# A helical minibinder on a VOC domain

The surface our binder covers is a patchwork of helices, loops and a bit of strand, where acidic side chains lie near hydrophobic ones. It belongs to a VOC domain-containing protein from Bacillales, and a 77-residue minibinder meets it with its first and third helices. Every structure and verdict here is computed, not measured.

The target sequence: MNIIANSIFVDNQEEALQFYTDILGFKKKIDEPVGEGFRWLTLVSPNQPDGAQLVLEPNGNPIAGDYQQRLFEANIPITMFGVENVQQTYDALTQKGVHFTVEPTTMGSAKMAIFDDTCGNLIQIVEQK

The starting binder: SKYKRIRLINKVRLKVGKYLFKKIKSPEDFKEFMKIFKKELDKYLEENDEDPITEEELKEVGKDFSKLFIKILKKRQ

Predicted complex (target, then binder):
């Protein structure tokens, strides 16, 4: 059993695509229309073109929107991404205007931070290694 | 709602920051940056049926931006 894809809800697929590619540096892998203006839209890490895919899923279902809002208001990140250096990532993203709700800090044996993706979610980053 | 309002403010932080932080050369640029930010934010809030930014909210964002401005200027020395 392999993890092929995971999804996150977003309020606008095109705006999310721009953030996740232009700001975070992910690469678009699949972008196919699925009716009513929605897309099957997936991303990969640039150094893992055949790796697990991140699906940018519309939050049009009221349950999806409520889920995002409740987690956001509770300061609970929806997911986490690994980075080589949390402080360097924080510095780069803040200079692009990204707002961090948790600045770089040590949690257990690892550095972490949390930012607002402007798509309805809080995202945790953690140092790999 | 508070959730909607925070997200709108943070979208404008991203929009304005993406283009203007690269152009910071001196402390005087901070006043111009804050003027542009407030203008863009009030426009975006109005477009989304929200009241203009309050003085309290602007002060909070301004504290964050002033710290970032100092850091950017030190790096460019």
């Amino acid at each position: 059993m392999n993890i092929i894809a995971n999804s996150i809800f977003v309020d606008n697929q095109e705006e999310a695509l721009q953030f996740y590619t232009d700001i975070l540096g992910f690469k678009k892998k699949i972008d196919e229309p699925v009716g009513e203006g929605f897309r099957w839209l997936t991303l990969v890490s640039p150094n893992q073109p055949d790796g697990a895919q991140l699906v940018l899923e519309p939050n049009g279902n009221p349950i999806a929107g409520d889920y995002q809002q409740r987690l956001f208001e509770a300061n609970i990140p929806i997911t986490m991404f690994g980075v080589e250096n949390v402080q360097q990532t924080y510095d780069a993203l803040t200079q692009k205007g990204v707002h961090f709700t948790v600045e770089p800090t040590t949690m257990g044996s690892a550095k972490m931070a949390i930012f607002d993706d402007t798509c309805g979610n809080l995202i945790q980053i953690v140092e790999q290694k | 709602s508070k959730y909607k309002r925070i997200r709108l403010i943070n979208k404008v932080r991203l929009k304005v920051g993406k283009y203007l932080f690269k152009k910071i050369k001196s402390p005087e640029d901070f006043k111009e940056f804050m003027k542009i930010f407030k203008k863009e934010l009030d426009k975006y809030l109005e477009e989304n049926d929200e009241d203009p930014i309050t003085e309290e909210e602007l002060k909070e964002v301004g504290k964050d931006f002033s710290k970032l401005f100092i850091k950017i200027l030190k790096k460019r020395q």

All mutations are in the binder. Each variant is built on and compared with the best design so far, which we call the template.

## 1. N10F/R13M

We begin with N10F/R13M, which the calculation disfavors. In the template's first helix, N10 hydrogen-bonds to target D116 and R13 to target H99. Both replacements are nonpolar and unsuited to those bonds, and the variant has no reliable placement. Either mutation could be responsible.

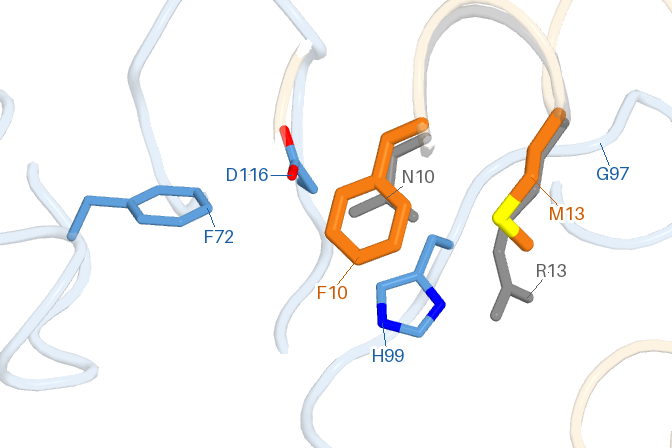
N10F/R13M near target H99 and D116, with old side chains in gray, new ones in orange and target residues in blue. Only one of the repeated predictions is pictured each time, with dashes for its possible hydrogen bonds; the text counts only contacts that most of the models share.

## 2. K11N

K11N is disfavored. The binder's lysine reaches from the first helix to form salt bridges with target D11 and E15. Asparagine is shorter and neutral, so it probably cannot serve this acidic pair, and the prediction settles on no clear complex.

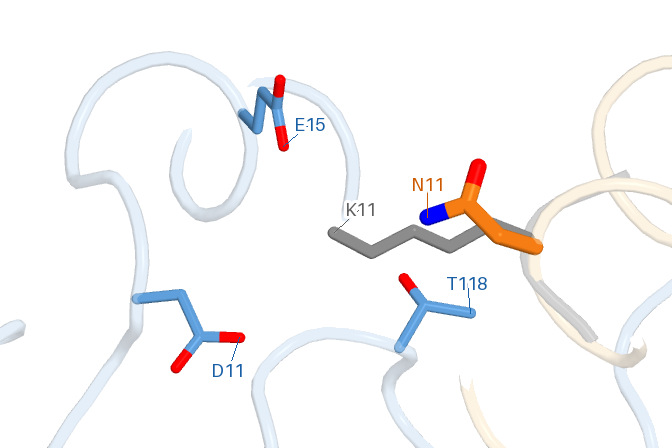
K11N with target D11, E15 and T118.

## 3. Y3L/R7Y/K18R/D64T

The calculation strongly disfavors Y3L/R7Y/K18R/D64T. Binder Y3 normally rests against target Q69, F72 and E73 and hydrogen-bonds to the backbone of G120, while binder R7 pairs with target D11. The variant gives up both that hydroxyl and that charge, and its position becomes uncertain. With K18 and D64 also changed, we cannot assign the blame.

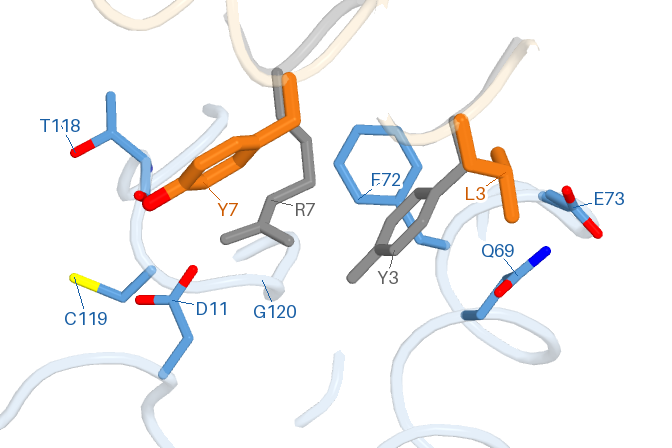
Y3L and R7Y, laid onto the earlier design's pose, near target D11, F72 and G120.

## 4. G17Y

G17Y is disfavored by the calculation. This first-helix glycine only grazes target Q95, K96 and G97, and with tyrosine there, no dependable arrangement emerges. The helix may pass too close to the target to leave room for a ring.

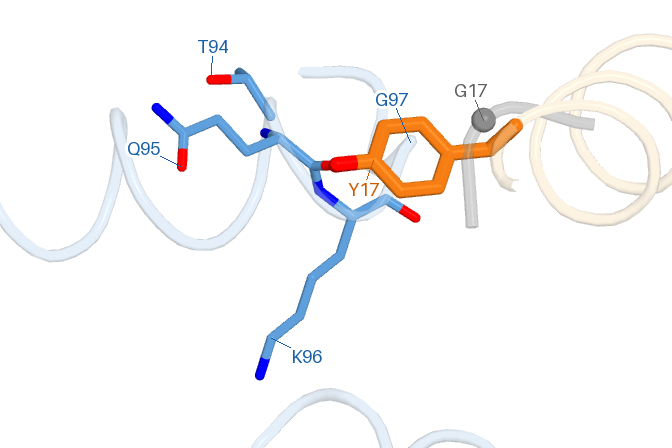
G17Y beside target Q95, K96 and G97.

## 5. Y3F/R13H/L14D/K71R

Y3F/R13H/L14D/K71R is heavily disfavored. Binder L14 sits against target F19, I23, G97 and V98, a largely hydrophobic patch where aspartate should be costly to bury. But Y3 also loses its hydroxyl, and the binder's partners for target H99 and D91 both change. The model cannot place this variant with confidence, and no single cause is isolated.

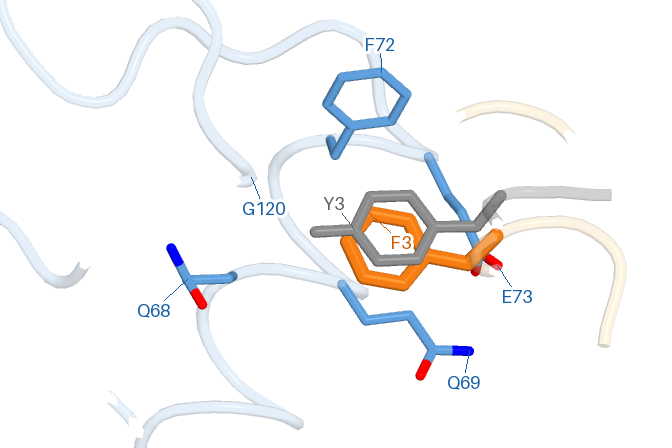
Y3F near target Q69, F72, E73 and G120.

## 6. L14V/F21L

The calculation favors L14V/F21L, and it becomes the template. Binder V14 keeps the contacts with target F19, I23 and V98 but lets go of G97, and L21 lies against target Q95 as the phenylalanine did. Farther along the helix, Y3 trades contact with target E73 for G120. Smaller hydrophobic side chains may let the helix seat better, though the credit belongs to the pair.

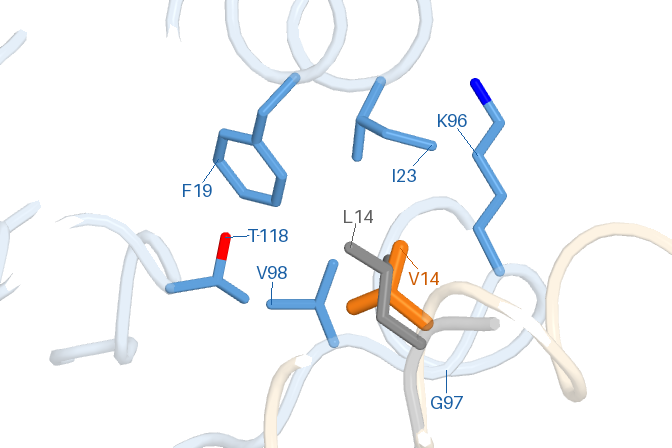
L14V with target F19, I23 and V98.

## 7. K18A

On this template, K18A is disfavored. The lysine forms a salt bridge with target D22, touches I23 and shares a backbone hydrogen bond with K96. Alanine merely touches target K96. Those lost interactions plausibly explain the setback in this setting.

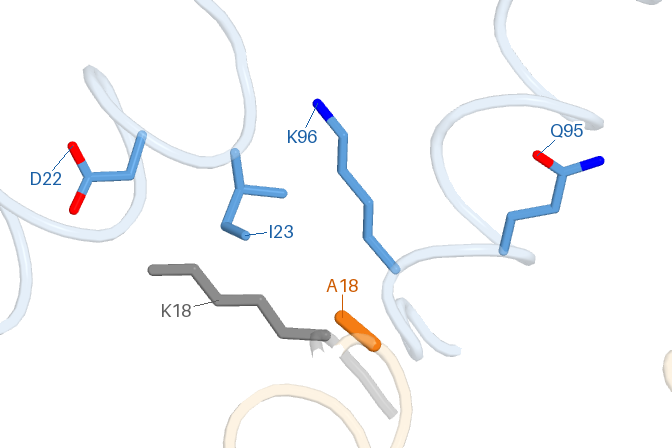
K18A near target D22, I23 and K96.

## 8. R13T

R13T is disfavored by a wide margin. The arginine lies against target H99 and hydrogen-bonds to it, whereas the threonine variant yields no trustworthy complex. Threonine is short and less comfortable in a helix, and either property could matter.

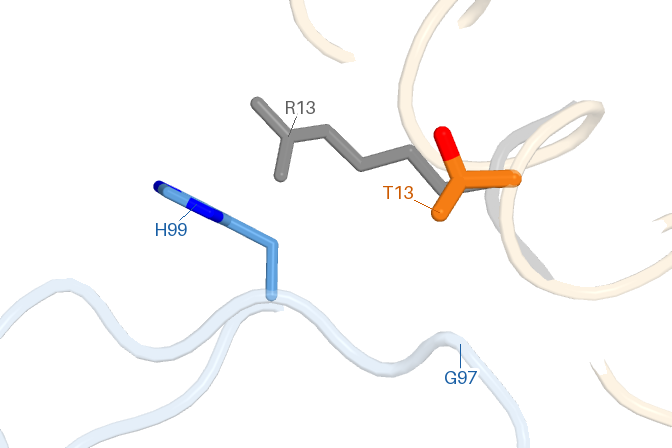
R13T near target G97 and H99.

## 9. K11M

The calculation disfavors K11M. Methionine still touches target E15, but the salt bridges to D11 and E15 disappear, as does a hydrogen bond to the backbone of target T118. Since methionine has roughly lysine's length, this result and K11N together suggest that the positive charge is what counts.

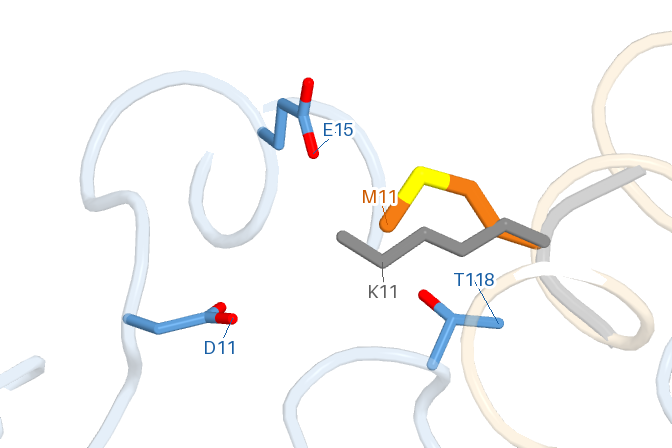
K11M with target D11, E15 and T118.

## 10. I72V

In the third helix, I72V is disfavored. The binder's isoleucine leans on target Q95, and valine, one carbon smaller, makes no lasting contact with the target. It seems to fall short.

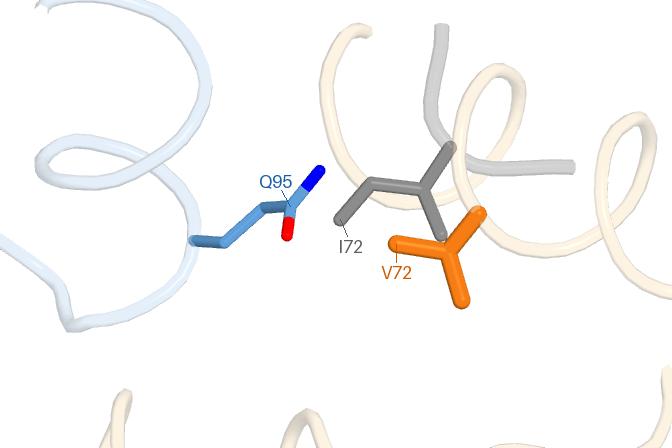
I72V opposite target Q95.

## 11. L68T

L68T is strongly favored, so we carry it forward. Leucine touches target T94, while threonine touches both T94 and Q95. Nearby in the third helix, binder D64 gains a hydrogen bond to target H99, and K67 gains a salt bridge to target E103. A smaller, more polar side chain may let this helix settle against the polar surface and bring its neighbors within reach.

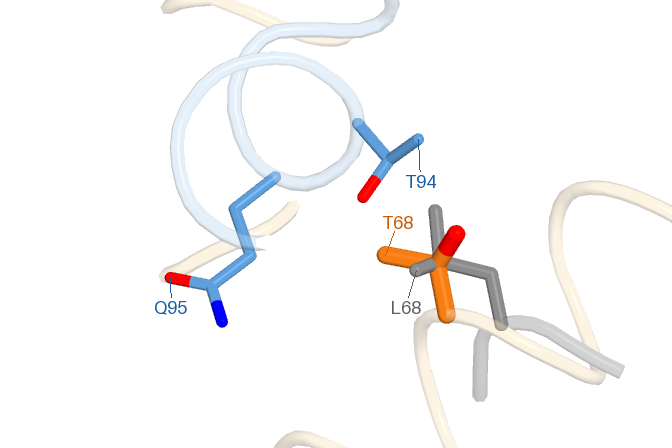
L68T with target T94 and Q95.

## 12. F65M

F65M comes out disfavored. The phenylalanine just brushes target G97, and methionine has no consistent target contact. Binder D64 also ends up near target E103, an unfriendly meeting of negative charges. Perhaps the ring helps position the third helix, but its slight contact explains little.

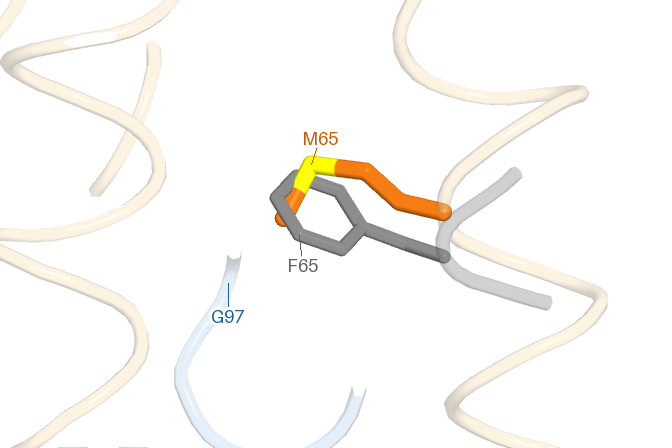
F65M near target G97.

## 13. I72L

The calculation is essentially indifferent to I72L, and we keep isoleucine. Leucine preserves the contact with target Q95, although binder T68 loses touch with T94. Taken with the valine result, this suggests that size matters more than branching here.

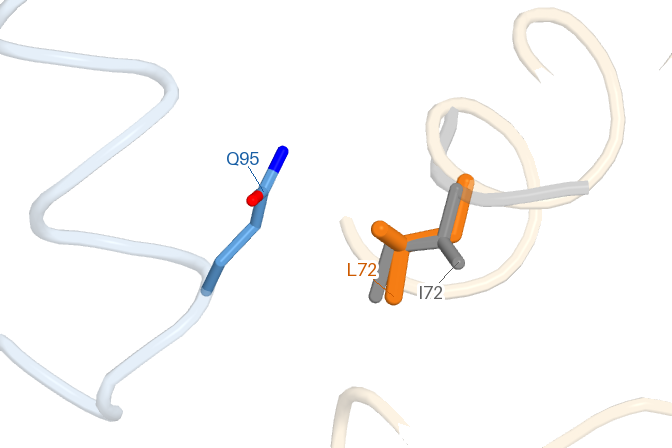
I72L opposite target Q95.

## 14. R7K

R7K is favored and joins the template. Like arginine, lysine forms a salt bridge with target D11 and lies against G120. Its slimmer tip might fit more easily, but the unchanged contacts do not explain the gain.

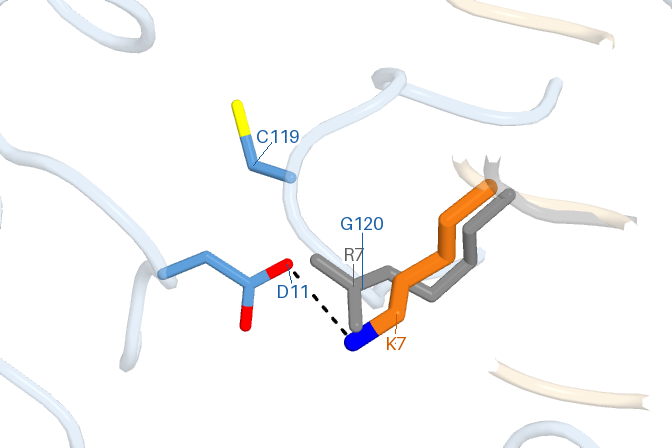
R7K with target D11, C119 and G120.

## 15. Y3N/K7R

Y3N/K7R is sharply disfavored. Asparagine touches target F72 and E73 but loses Q69 and the hydrogen bond to the G120 backbone. The restored arginine still pairs with target D11. Reversing R7K presumably costs something, and losing tyrosine's ring and reach probably adds to it, though Y3N is not tested alone.

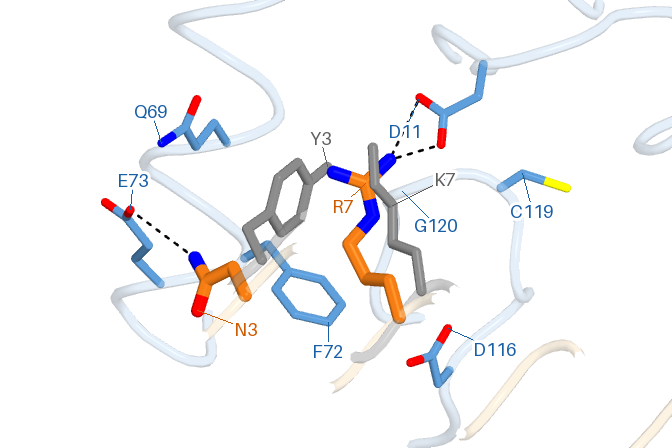
Y3N/K7R near target D11, Q69, F72 and G120.

## 16. K18A/Y19K/I24L/D64E

The calculation favors K18A/Y19K/I24L/D64E, and all four mutations enter the template. Binder A18 loses contact with target I23 but keeps the backbone hydrogen bond to K96, and E64 preserves the hydrogen bond to target H99. Binder positions 19 and 24, the latter in a loop, make no regular target contact before or after. Binder R13 still touches H99 but no longer hydrogen-bonds to it.

These contacts do not account for the gain, and no one mutation can claim it. Notice, though, that K18 already lacks its salt bridge to target D22 in the preceding template, so alanine may cost less than it did earlier.

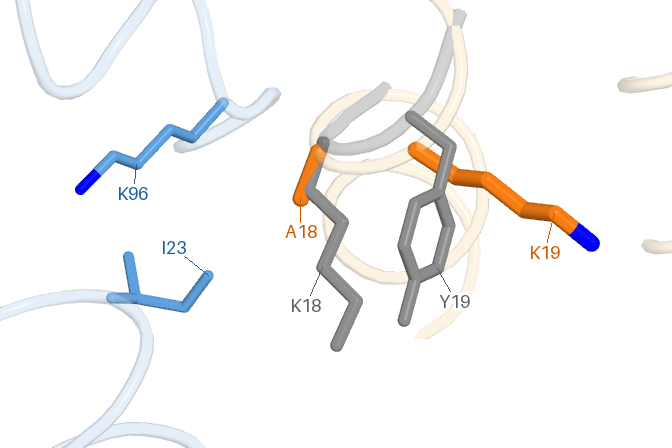
K18A and Y19K near target I23 and K96.

## 17. R13P

R13P is strongly disfavored. Proline touches target G97 instead of H99. Although other binder residues pick up contacts, K11 and A18 lose their hydrogen bonds to the target backbone, and L21 leaves target Q95. Proline cannot donate a helical backbone hydrogen bond, so these scattered losses may reflect a distorted first helix.

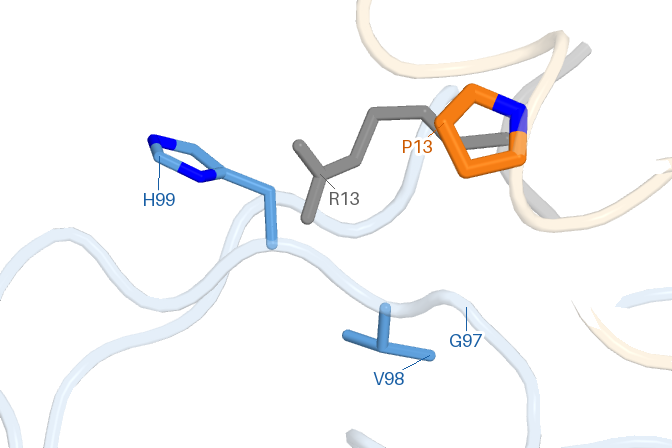
R13P near target G97, V98 and H99.

## 18. R13Y

The calculation also strongly disfavors R13Y. Arginine rests against target H99, while the tyrosine variant finds no convincing position. Bulk alone evidently does not replace arginine. Its combination of length, flexibility and charge may be what threonine, proline and tyrosine all lack.

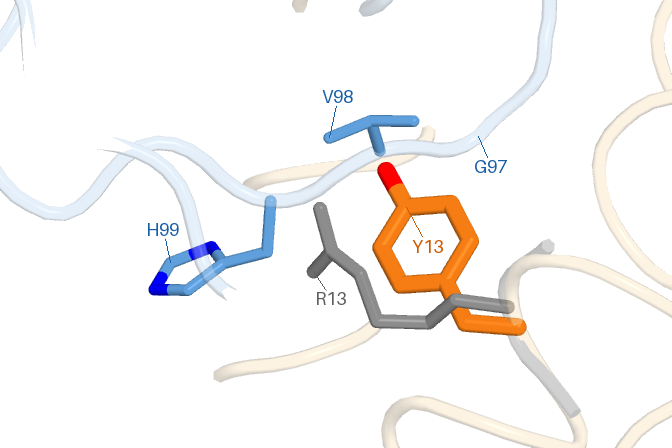
R13Y near target G97, V98 and H99.

## What this target wants

The best design overall is variant 16, which the calculation favors far above the start. It carries R7K/L14V/K18A/Y19K/F21L/I24L/D64E/L68T, and its interface is confidently predicted.

The final binder: SKYKRIKLINKVRVKVGAKLLKKLKSPEDFKEFMKIFKKELDKYLEENDEDPITEEELKEVGKEFSKTFIKILKKRQ

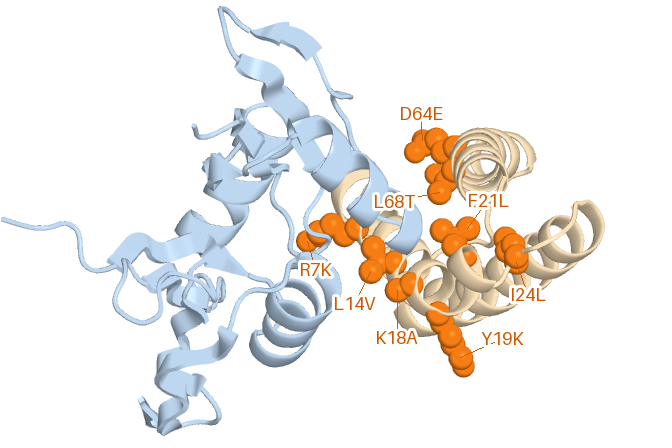
The whole final complex, with the target in pale blue, the binder in pale orange and side chains that differ from the start as orange spheres.

Along the first helix, the predictions favor lysines at binder positions 7 and 11, facing target D11 and E15, and a compact hydrophobic residue at 14 against target F19, I23 and V98. They favor keeping arginine at 13, beside target H99. Binder Y3 and I6 cover target F72, while Y3 and N10 hydrogen-bond to target G120 and D116, although the case for Y3 and N10 rests on combined mutations. Position 18 reaches target K96 through its backbone, so its side chain depends on context.

Along the third helix, the predictions favor threonine over leucine at 68, against target T94 and Q95, and isoleucine or leucine at 72, which shares Q95 with binder L21. Around them, binder E64 hydrogen-bonds to target H99, and K67 and K71 pair with target E103 and D91.

For predicted binding, avoid neutralizing binder position 11, replacing the arginine at 13, crowding 17, exchanging the ring at 65 for methionine or shortening 72. The modelled interface does best with positive charges facing the target's acids and modestly sized side chains where the surfaces meet closely.